Biochemist: The target is a ThiamineS protein from Desulfurococcaceae, possibly one domain of it: MIKVRVAGEQSPRIVEAAGIRVSELLERLGLSRSEHIVLRNGVPLTEDEVLGDGDEVLVYLVKSGG

The starting nanobody, numbered sequentially rather than by an antibody scheme, is: QVQLVESGGGLVQAGDSLRLSCAASGLSDNILLLGWFRQAPGREREFVASINMRDGALYGTDSVKGRFAISRDNAKNTMYLQMNSLKPEDTAVYYCAALEEISESEVQYYWGQGTQVTVSS

Predicted structure:
Amino acid sequence: MIKVRVAGEQSPRIVEAAGIRVSELLERLGLSRSEHIVLRNGVPLTEDEVLGDGDEVLVYLVKSGG
Amino acid sequence: QVQLVESGGGLVQAGDSLRLSCAASGLSDNILLLGWFRQAPGREREFVASINMRDGALYGTDSVKGRFAISRDNAKNTMYLQMNSLKPEDTAVYYCAALEEISESEVQYYWGQGTQVTVSS
């Protein structure tokens, strides 16, 4: 399973999957791929990176700055 | 205010090395990441390497791992990208970036103007 901390939310969300892309993770959570950034251990992940069992990620909304 | 100024780009031959510099000023305690991105013509800007500002950990994406090394000189407020064994595929505009946590739920990128790296075969 993958633990997802959506910044600003009090509790983490749990996704019962492994071997899914960041883009699929965001789709399952109903979060826009164009408006969010996903970090693992402080490192931004691309949409194509594959998440494994036991991964913990942090999701922020990205303010458009140009 | 965050200001990022890149330098060190140029035209080189495949197999050569190049060192990019990023002079950074105005960094707050809320900066999560300093890093490098690149953008080749007709392609999306892609992540290259970063420094985690909370713990100092260094990361480079798989396509550059073992060839590029990121570092920082705190005394000069300067971040570096050492690029070795350059390939034509590395040709791009290279951008210095900072990622700031601007609220509990939002981040914002700050970008330099970019420095061109061209690698000929």
């Amino acid at each position: 399973m993958i633990k997802v901390r959506v910044a600003g939310e009090q509790s983490p969300r749990i996704v019962e999957a492994a071997g899914i892309r960041v883009s699929e993770l965001l789709e399952r959570l109903g979060l826009s791929r164009s408006e969010h950034i996903v970090l693992r251990n402080g490192v931004p992940l691309t949409e194509d990176e594959v998440l494994g069992d036991g991964d913990e990620v942090l999701v922020y909304l990205v303010k458009s700055g140009g | 205010q965050v200001q990022l100024v890149e330098s060190g780009g140029g035209l080189v031959q495949a197999g050569d090395s190049l060192r990019l510099s990023c002079a950074a000023s105005g960094l707050s305690d809320n900066i999560l990441l300093l890093g490098w991105f690149r953008q080749a013509p007709g392609r999306e800007r892609e992540f290259v390497a970063s420094i985690n500002m909370r713990d100092g950990a260094l990361y480079g994406t798989d396509s550059v791992k073992g060839r590029f090394a990121i570092s920082r000189d705190n005394a000069k407020n300067t971040m570096y990208l050492q690029m070795n064994s350059l390939k034509p595929e590395d040709t791009a505009v290279y951008y210095c970036a900072a990622l700031e946590e601007i609220s509990e739920s939002e981040v914002q990128y700050y970008w330099g103007q970019g420095t061109q790296v061209t690698v000929s075969s």

Where does it sit?

Structural biologist: Its CDR3 runs along the target's strand around Y60, L61 and V62, while CDR1, CDR2 and the framework meet the target's loop at V43 and P44. All structures and binding effects here are computed, not measured.

Biochemist: So if I introduce L99R, E104D and Y109G into CDR3, does predicted binding go down?

Structural biologist: Yes, it drops sharply, leaving no reliable pose. In the parent, L99 grazes target I37 and L39, E104 makes a backbone hydrogen bond to target G8, and Y109 rests on target I37. Adding charge and removing a ring beside that hydrophobic patch are plausible causes.

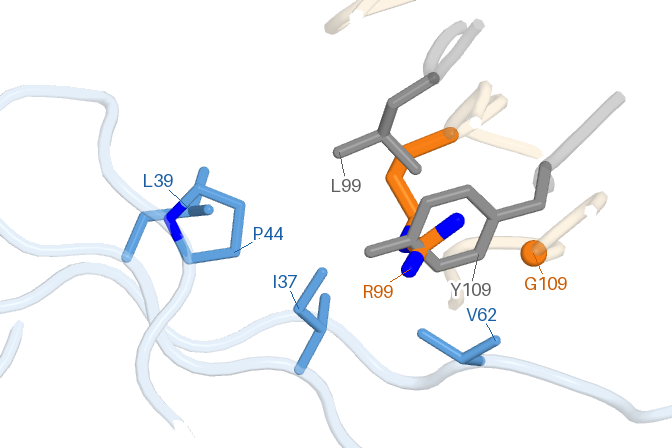
Y109G and L99R near target I37, L39, P44 and V62, with old side chains gray, new ones orange and target residues blue. Each close-up shows one of several predicted models, with close polar atoms joined by dashes; a bond that most other predictions lack is treated as absent in the text.

Biochemist: Do L33D, I102L and V107L strengthen binding?

Structural biologist: No, predicted binding gets far weaker, and placement becomes uncertain. Aspartate is an unlikely substitute for CDR1's L33 against nonpolar target P44. The leucines also reshape I102, which touches target K63, and V107, which contacts target Y60 and V62 and pairs its backbone with L61 and K63.

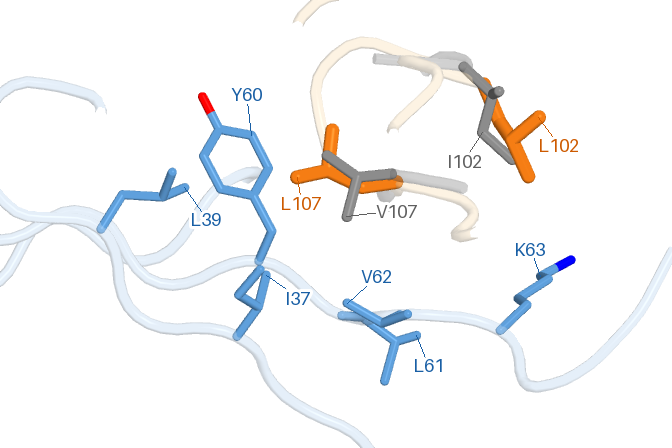
V107L and I102L beside target Y60, L61, V62 and K63.

Biochemist: Would Y59R with E106S disrupt binding?

Structural biologist: Yes, the model predicts severe disruption and settles on no pose. CDR2's Y59 normally covers target V43, and E106 lies against target L61. Trading a ring for a charge and shortening the other side chain may weaken both contacts.

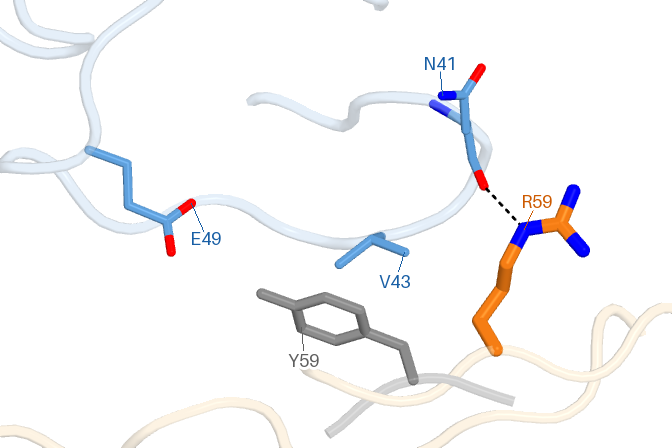
Y59R near target N41, V43 and E49.

Biochemist: E104A, S105G and Q108E: keep or toss, binding-wise?

Structural biologist: Toss; predicted binding worsens. G105 retains serine's backbone bond to target L61, but A104 loses the bond to target G8, and E108 only brushes target K63 despite their opposite charges. Binder E106 gains contact with that lysine, while E101 loses its hydrogen bond to target Y60. Glycine may loosen the loop.

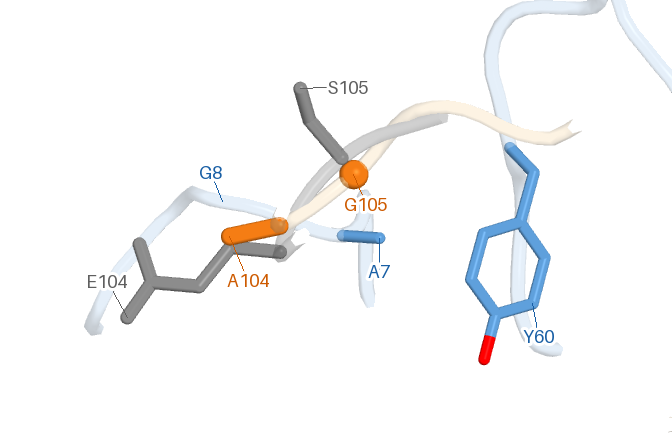
S105G and E104A near target A7, G8 and Y60.

Biochemist: If I introduce L32S, Y59W and I102T, does binding fall?

Structural biologist: Yes, steeply in the prediction, with no dependable pose. The parent's L32, Y59 and I102 touch target Y60, V43 and K63, respectively. Serine and threonine offer less hydrophobic surface and tryptophan needs more room, but their effects can't be separated.

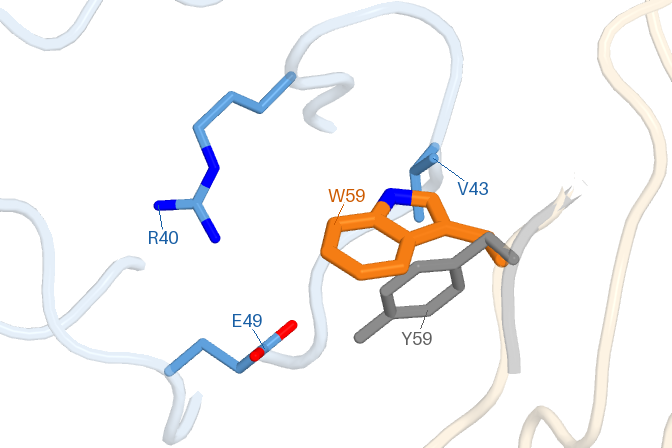
Y59W, overlaid on the parent's pose, near target R40, V43 and E49.

Biochemist: Does Y59S with S105N strengthen binding?

Structural biologist: No, it is predicted to weaken. S59 still touches target V43, presumably covering less than tyrosine. N105 keeps the backbone bond to target L61 and reaches A7, and binder E106 picks up target K63, but E104 loses its bond to target G8.

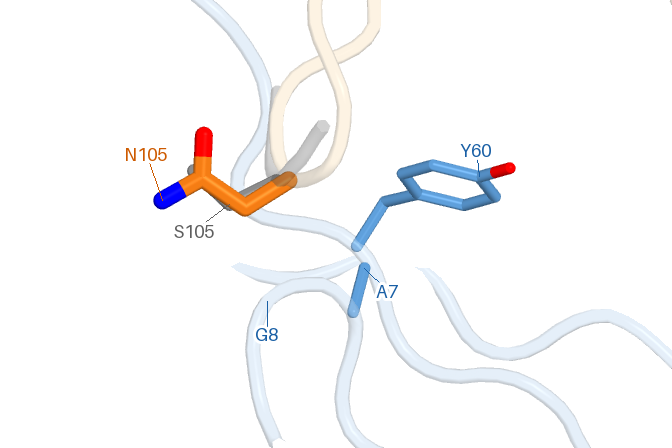
S105N beside target A7, G8 and Y60.

Biochemist: Would Y59W, E106Q and Y109L disrupt binding?

Structural biologist: Yes, badly, according to the model, which finds no convincing pose. The parent's contacts with target V43, L61 and I37 all involve these positions. Glutamine preserves glutamate's length, so I suspect the enlarged ring at 59 or the missing ring at 109.

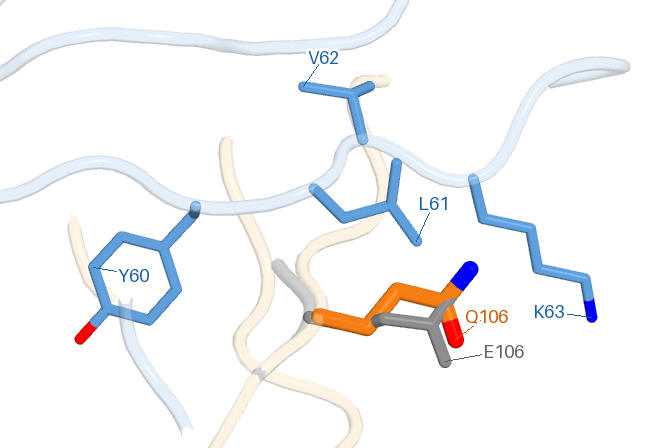
E106Q near target Y60, L61, V62 and K63.

Biochemist: Keep or toss Y59H, E106T and V107I?

Structural biologist: Toss; predicted binding is much worse and the pose unresolved. Histidine offers target V43 a smaller, more polar ring, and threonine has less reach toward target L61. Isoleucine might crowd valine's place against target Y60 and V62.

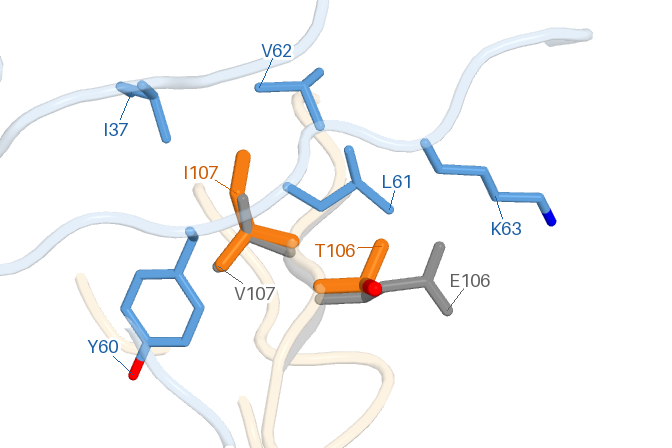
V107I and E106T along target Y60, L61, V62 and K63.

Biochemist: And with Y59F, V107S and Y109S, does binding go down?

Structural biologist: Yes, the computed drop is large, with no trustworthy pose. Phenylalanine preserves the ring that meets target V43, but two small polar serines replace side chains lying on target Y60, V62 and I37. That likely strips away hydrophobic contact.

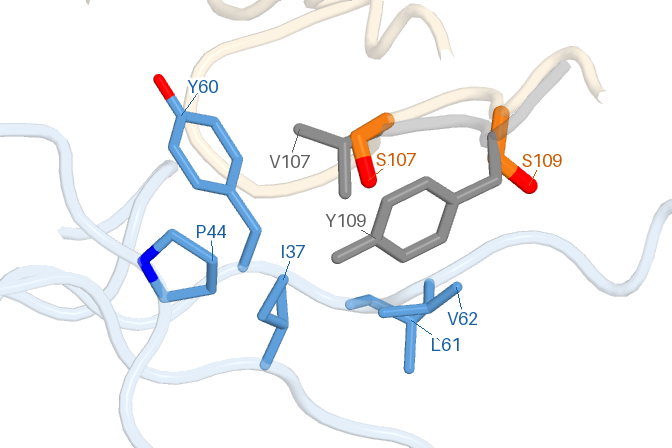
V107S and Y109S, overlaid on the parent's pose, near target I37, Y60 and V62.

Biochemist: Do L33M, E106M and Y109F strengthen binding?

Structural biologist: Yes, predicted binding strengthens, and this mutant becomes the parent. M33 keeps leucine's contact with target P44. M106 spans target L61 and K63, where glutamate touched only L61, and F109 adds target P44 to I37. Binder L99 settles onto target L39, although framework F47 leaves P44. Nonpolar side chains seem to suit this surface, including lysine's hydrocarbon stem, but the credit is shared.

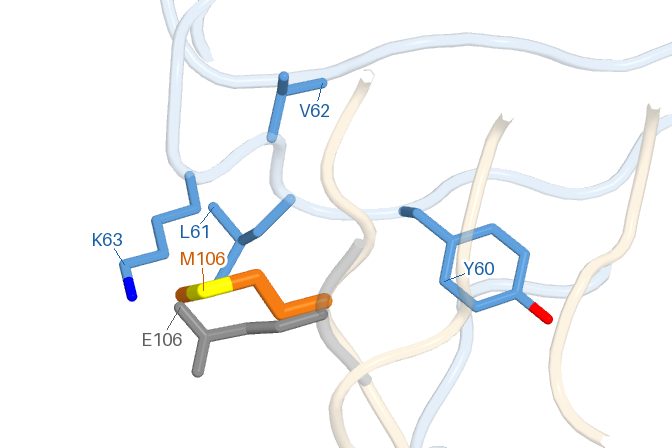
E106M beside target Y60, L61, V62 and K63.

Biochemist: Would A57G with E104I disrupt binding?

Structural biologist: No, the model favors it, so both mutations carry forward. In this parent, E104 only skims target A7, G8 and Y60, whereas I104 rests against G8, whose lack of a side chain may leave room. CDR2 position 57 has no stable target contact either way, so its contribution is unclear.

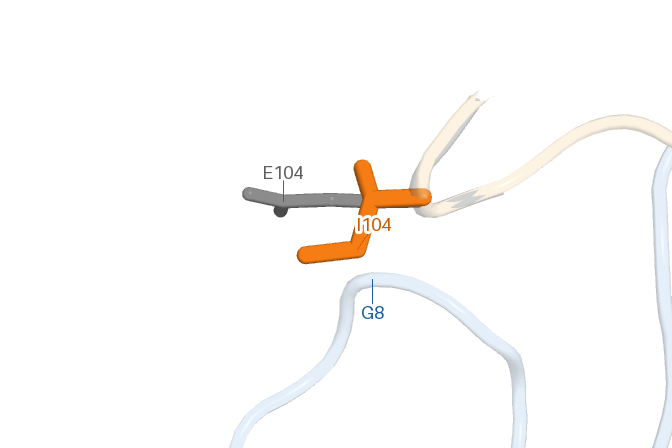
E104I next to target G8.

Biochemist: I102W and S105M: keep or toss?

Structural biologist: Toss; predicted binding worsens greatly, and no clear pose emerges. I102 lies against target K63, and S105 pairs its backbone with target L61. Both replacements are bulkier and might keep CDR3 from approaching the strand.

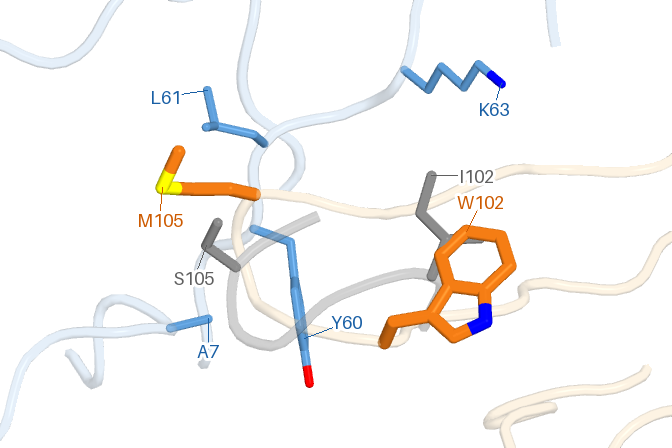
S105M and I102W, overlaid on the parent's pose, near target A7, Y60, L61 and K63.

Biochemist: If I introduce L32I, Y59W and F109L, does binding drop?

Structural biologist: Yes, the predicted loss is large. I32 still touches target Y60. W59 keeps tyrosine's contacts with target N41 and V43 and adds a hydrogen bond to N41's backbone. But L109 loses target I37 and P44, and binder E44 comes near the like-charged target D48. Those changes may outweigh the new bond.

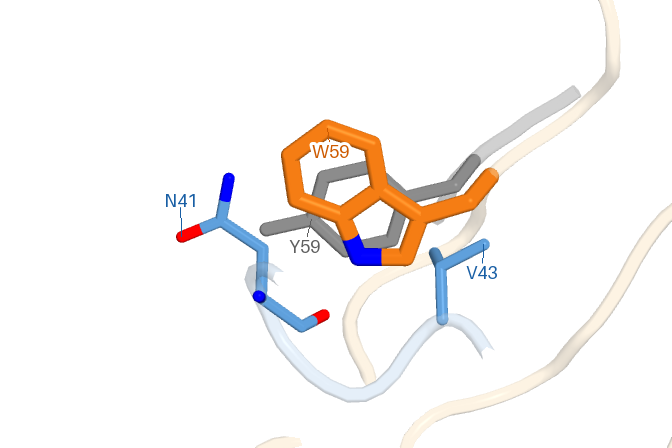
Y59W beside target N41 and V43.

Biochemist: Does I102H with I104F strengthen binding?

Structural biologist: No, modelled binding is far weaker, without a credible pose. The parent's isoleucines touch target K63 and G8, respectively, and flat rings may fit those spots poorly.

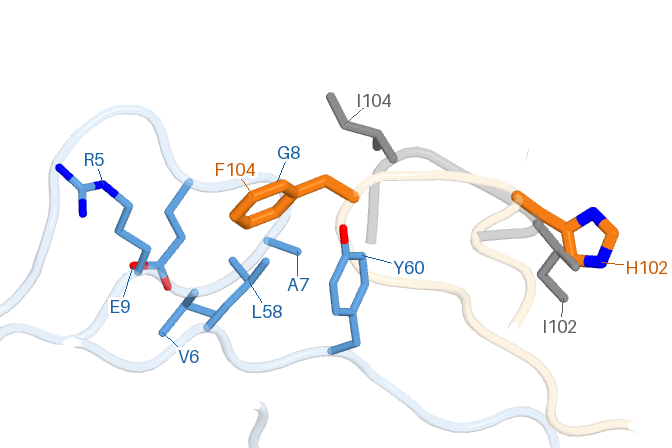
I104F and I102H, overlaid on the parent's pose, near target A7, G8 and Y60.

Biochemist: Would S28T, S103T and S105T disrupt binding?

Structural biologist: No, they enhance predicted binding, giving a new parent. T105 preserves the backbone bond to target L61. Position 28 in CDR1 stays off the target, T103 gives up serine's faint touch on target Y60, and I104 loses target G8. The contacts don't explain the gain, though threonine's preference for extended backbones might help.

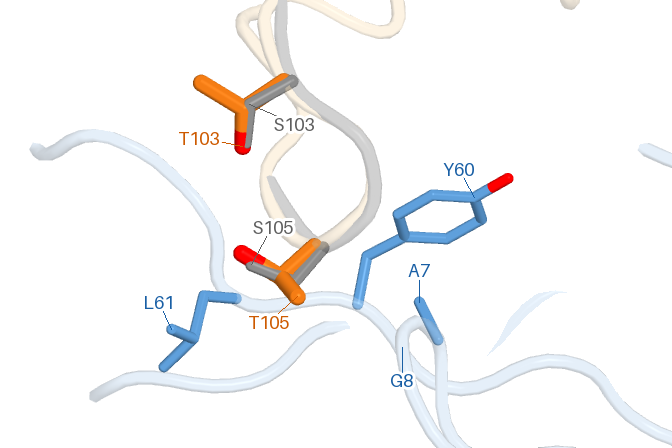
S105T and S103T near target A7, G8, Y60 and L61.

Biochemist: N52F, I102V and T105G: keep or toss?

Structural biologist: Toss; predicted binding falls a long way. In CDR2, F52 touches target G42 but cannot make asparagine's hydrogen bond to the backbone of target N41. The shorter V102 hardly reaches target K63. G105 still pairs with target L61, and F47 regains target P44, but binder L99, E101 and F109 lose their L39 contact, Y60 hydrogen bond and P44 contact, respectively.

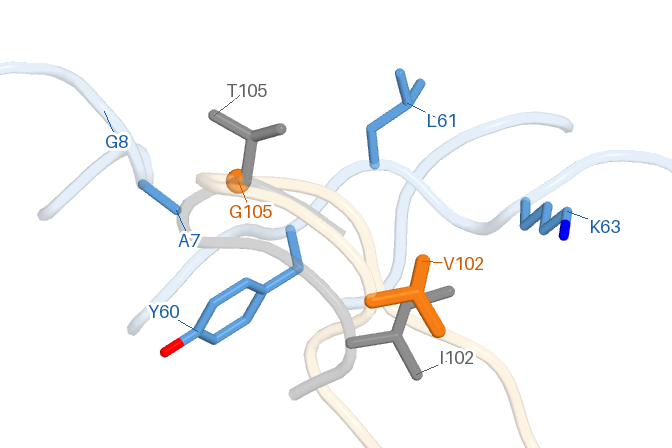
T105G and I102V near target Y60, L61 and K63.

Biochemist: Which design comes out best?

Structural biologist: The one carrying S28T, L33M, A57G, S103T, E104I, S105T, E106M and Y109F. Its interface is confidently modelled, and its predicted binding is far better than at the start: QVQLVESGGGLVQAGDSLRLSCAASGLTDNILMLGWFRQAPGREREFVASINMRDGGLYGTDSVKGRFAISRDNAKNTMYLQMNSLKPEDTAVYYCAALEEITITMVQFYWGQGTQVTVSS

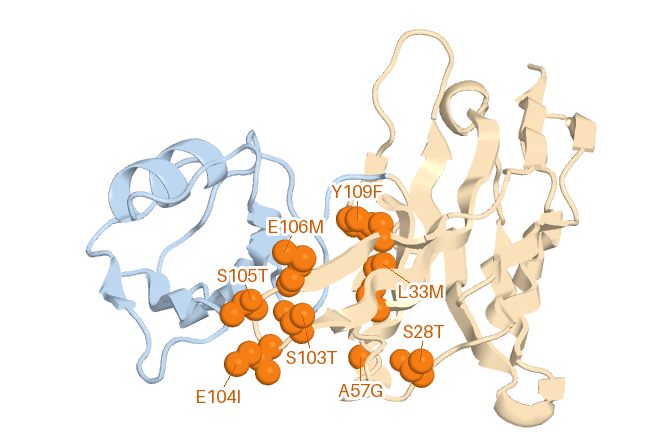
The final complex, with the target pale blue, the binder pale orange and side chains that differ from the start as orange spheres.

Biochemist: What does this target want from a binder?

Structural biologist: The predictions favor a CDR3 whose backbone pairs with target L61 and K63 through compact residues, T105 and V107. Around that, they favor nonpolar cover: binder M106 and I102 on K63, F109 on I37 and P44, L99 on L39, L32 on Y60 and M33 on P44. Binder Y59 covers target N41 and V43, while N52 and E101 supply hydrogen bonds to target N41 and Y60.

They disfavor replacing the binder's Y59, I102 or V107, losing the ring at 109, glycine at 105, and charge at 33 or 99. Those mutations always come with others, so each warning remains an inference.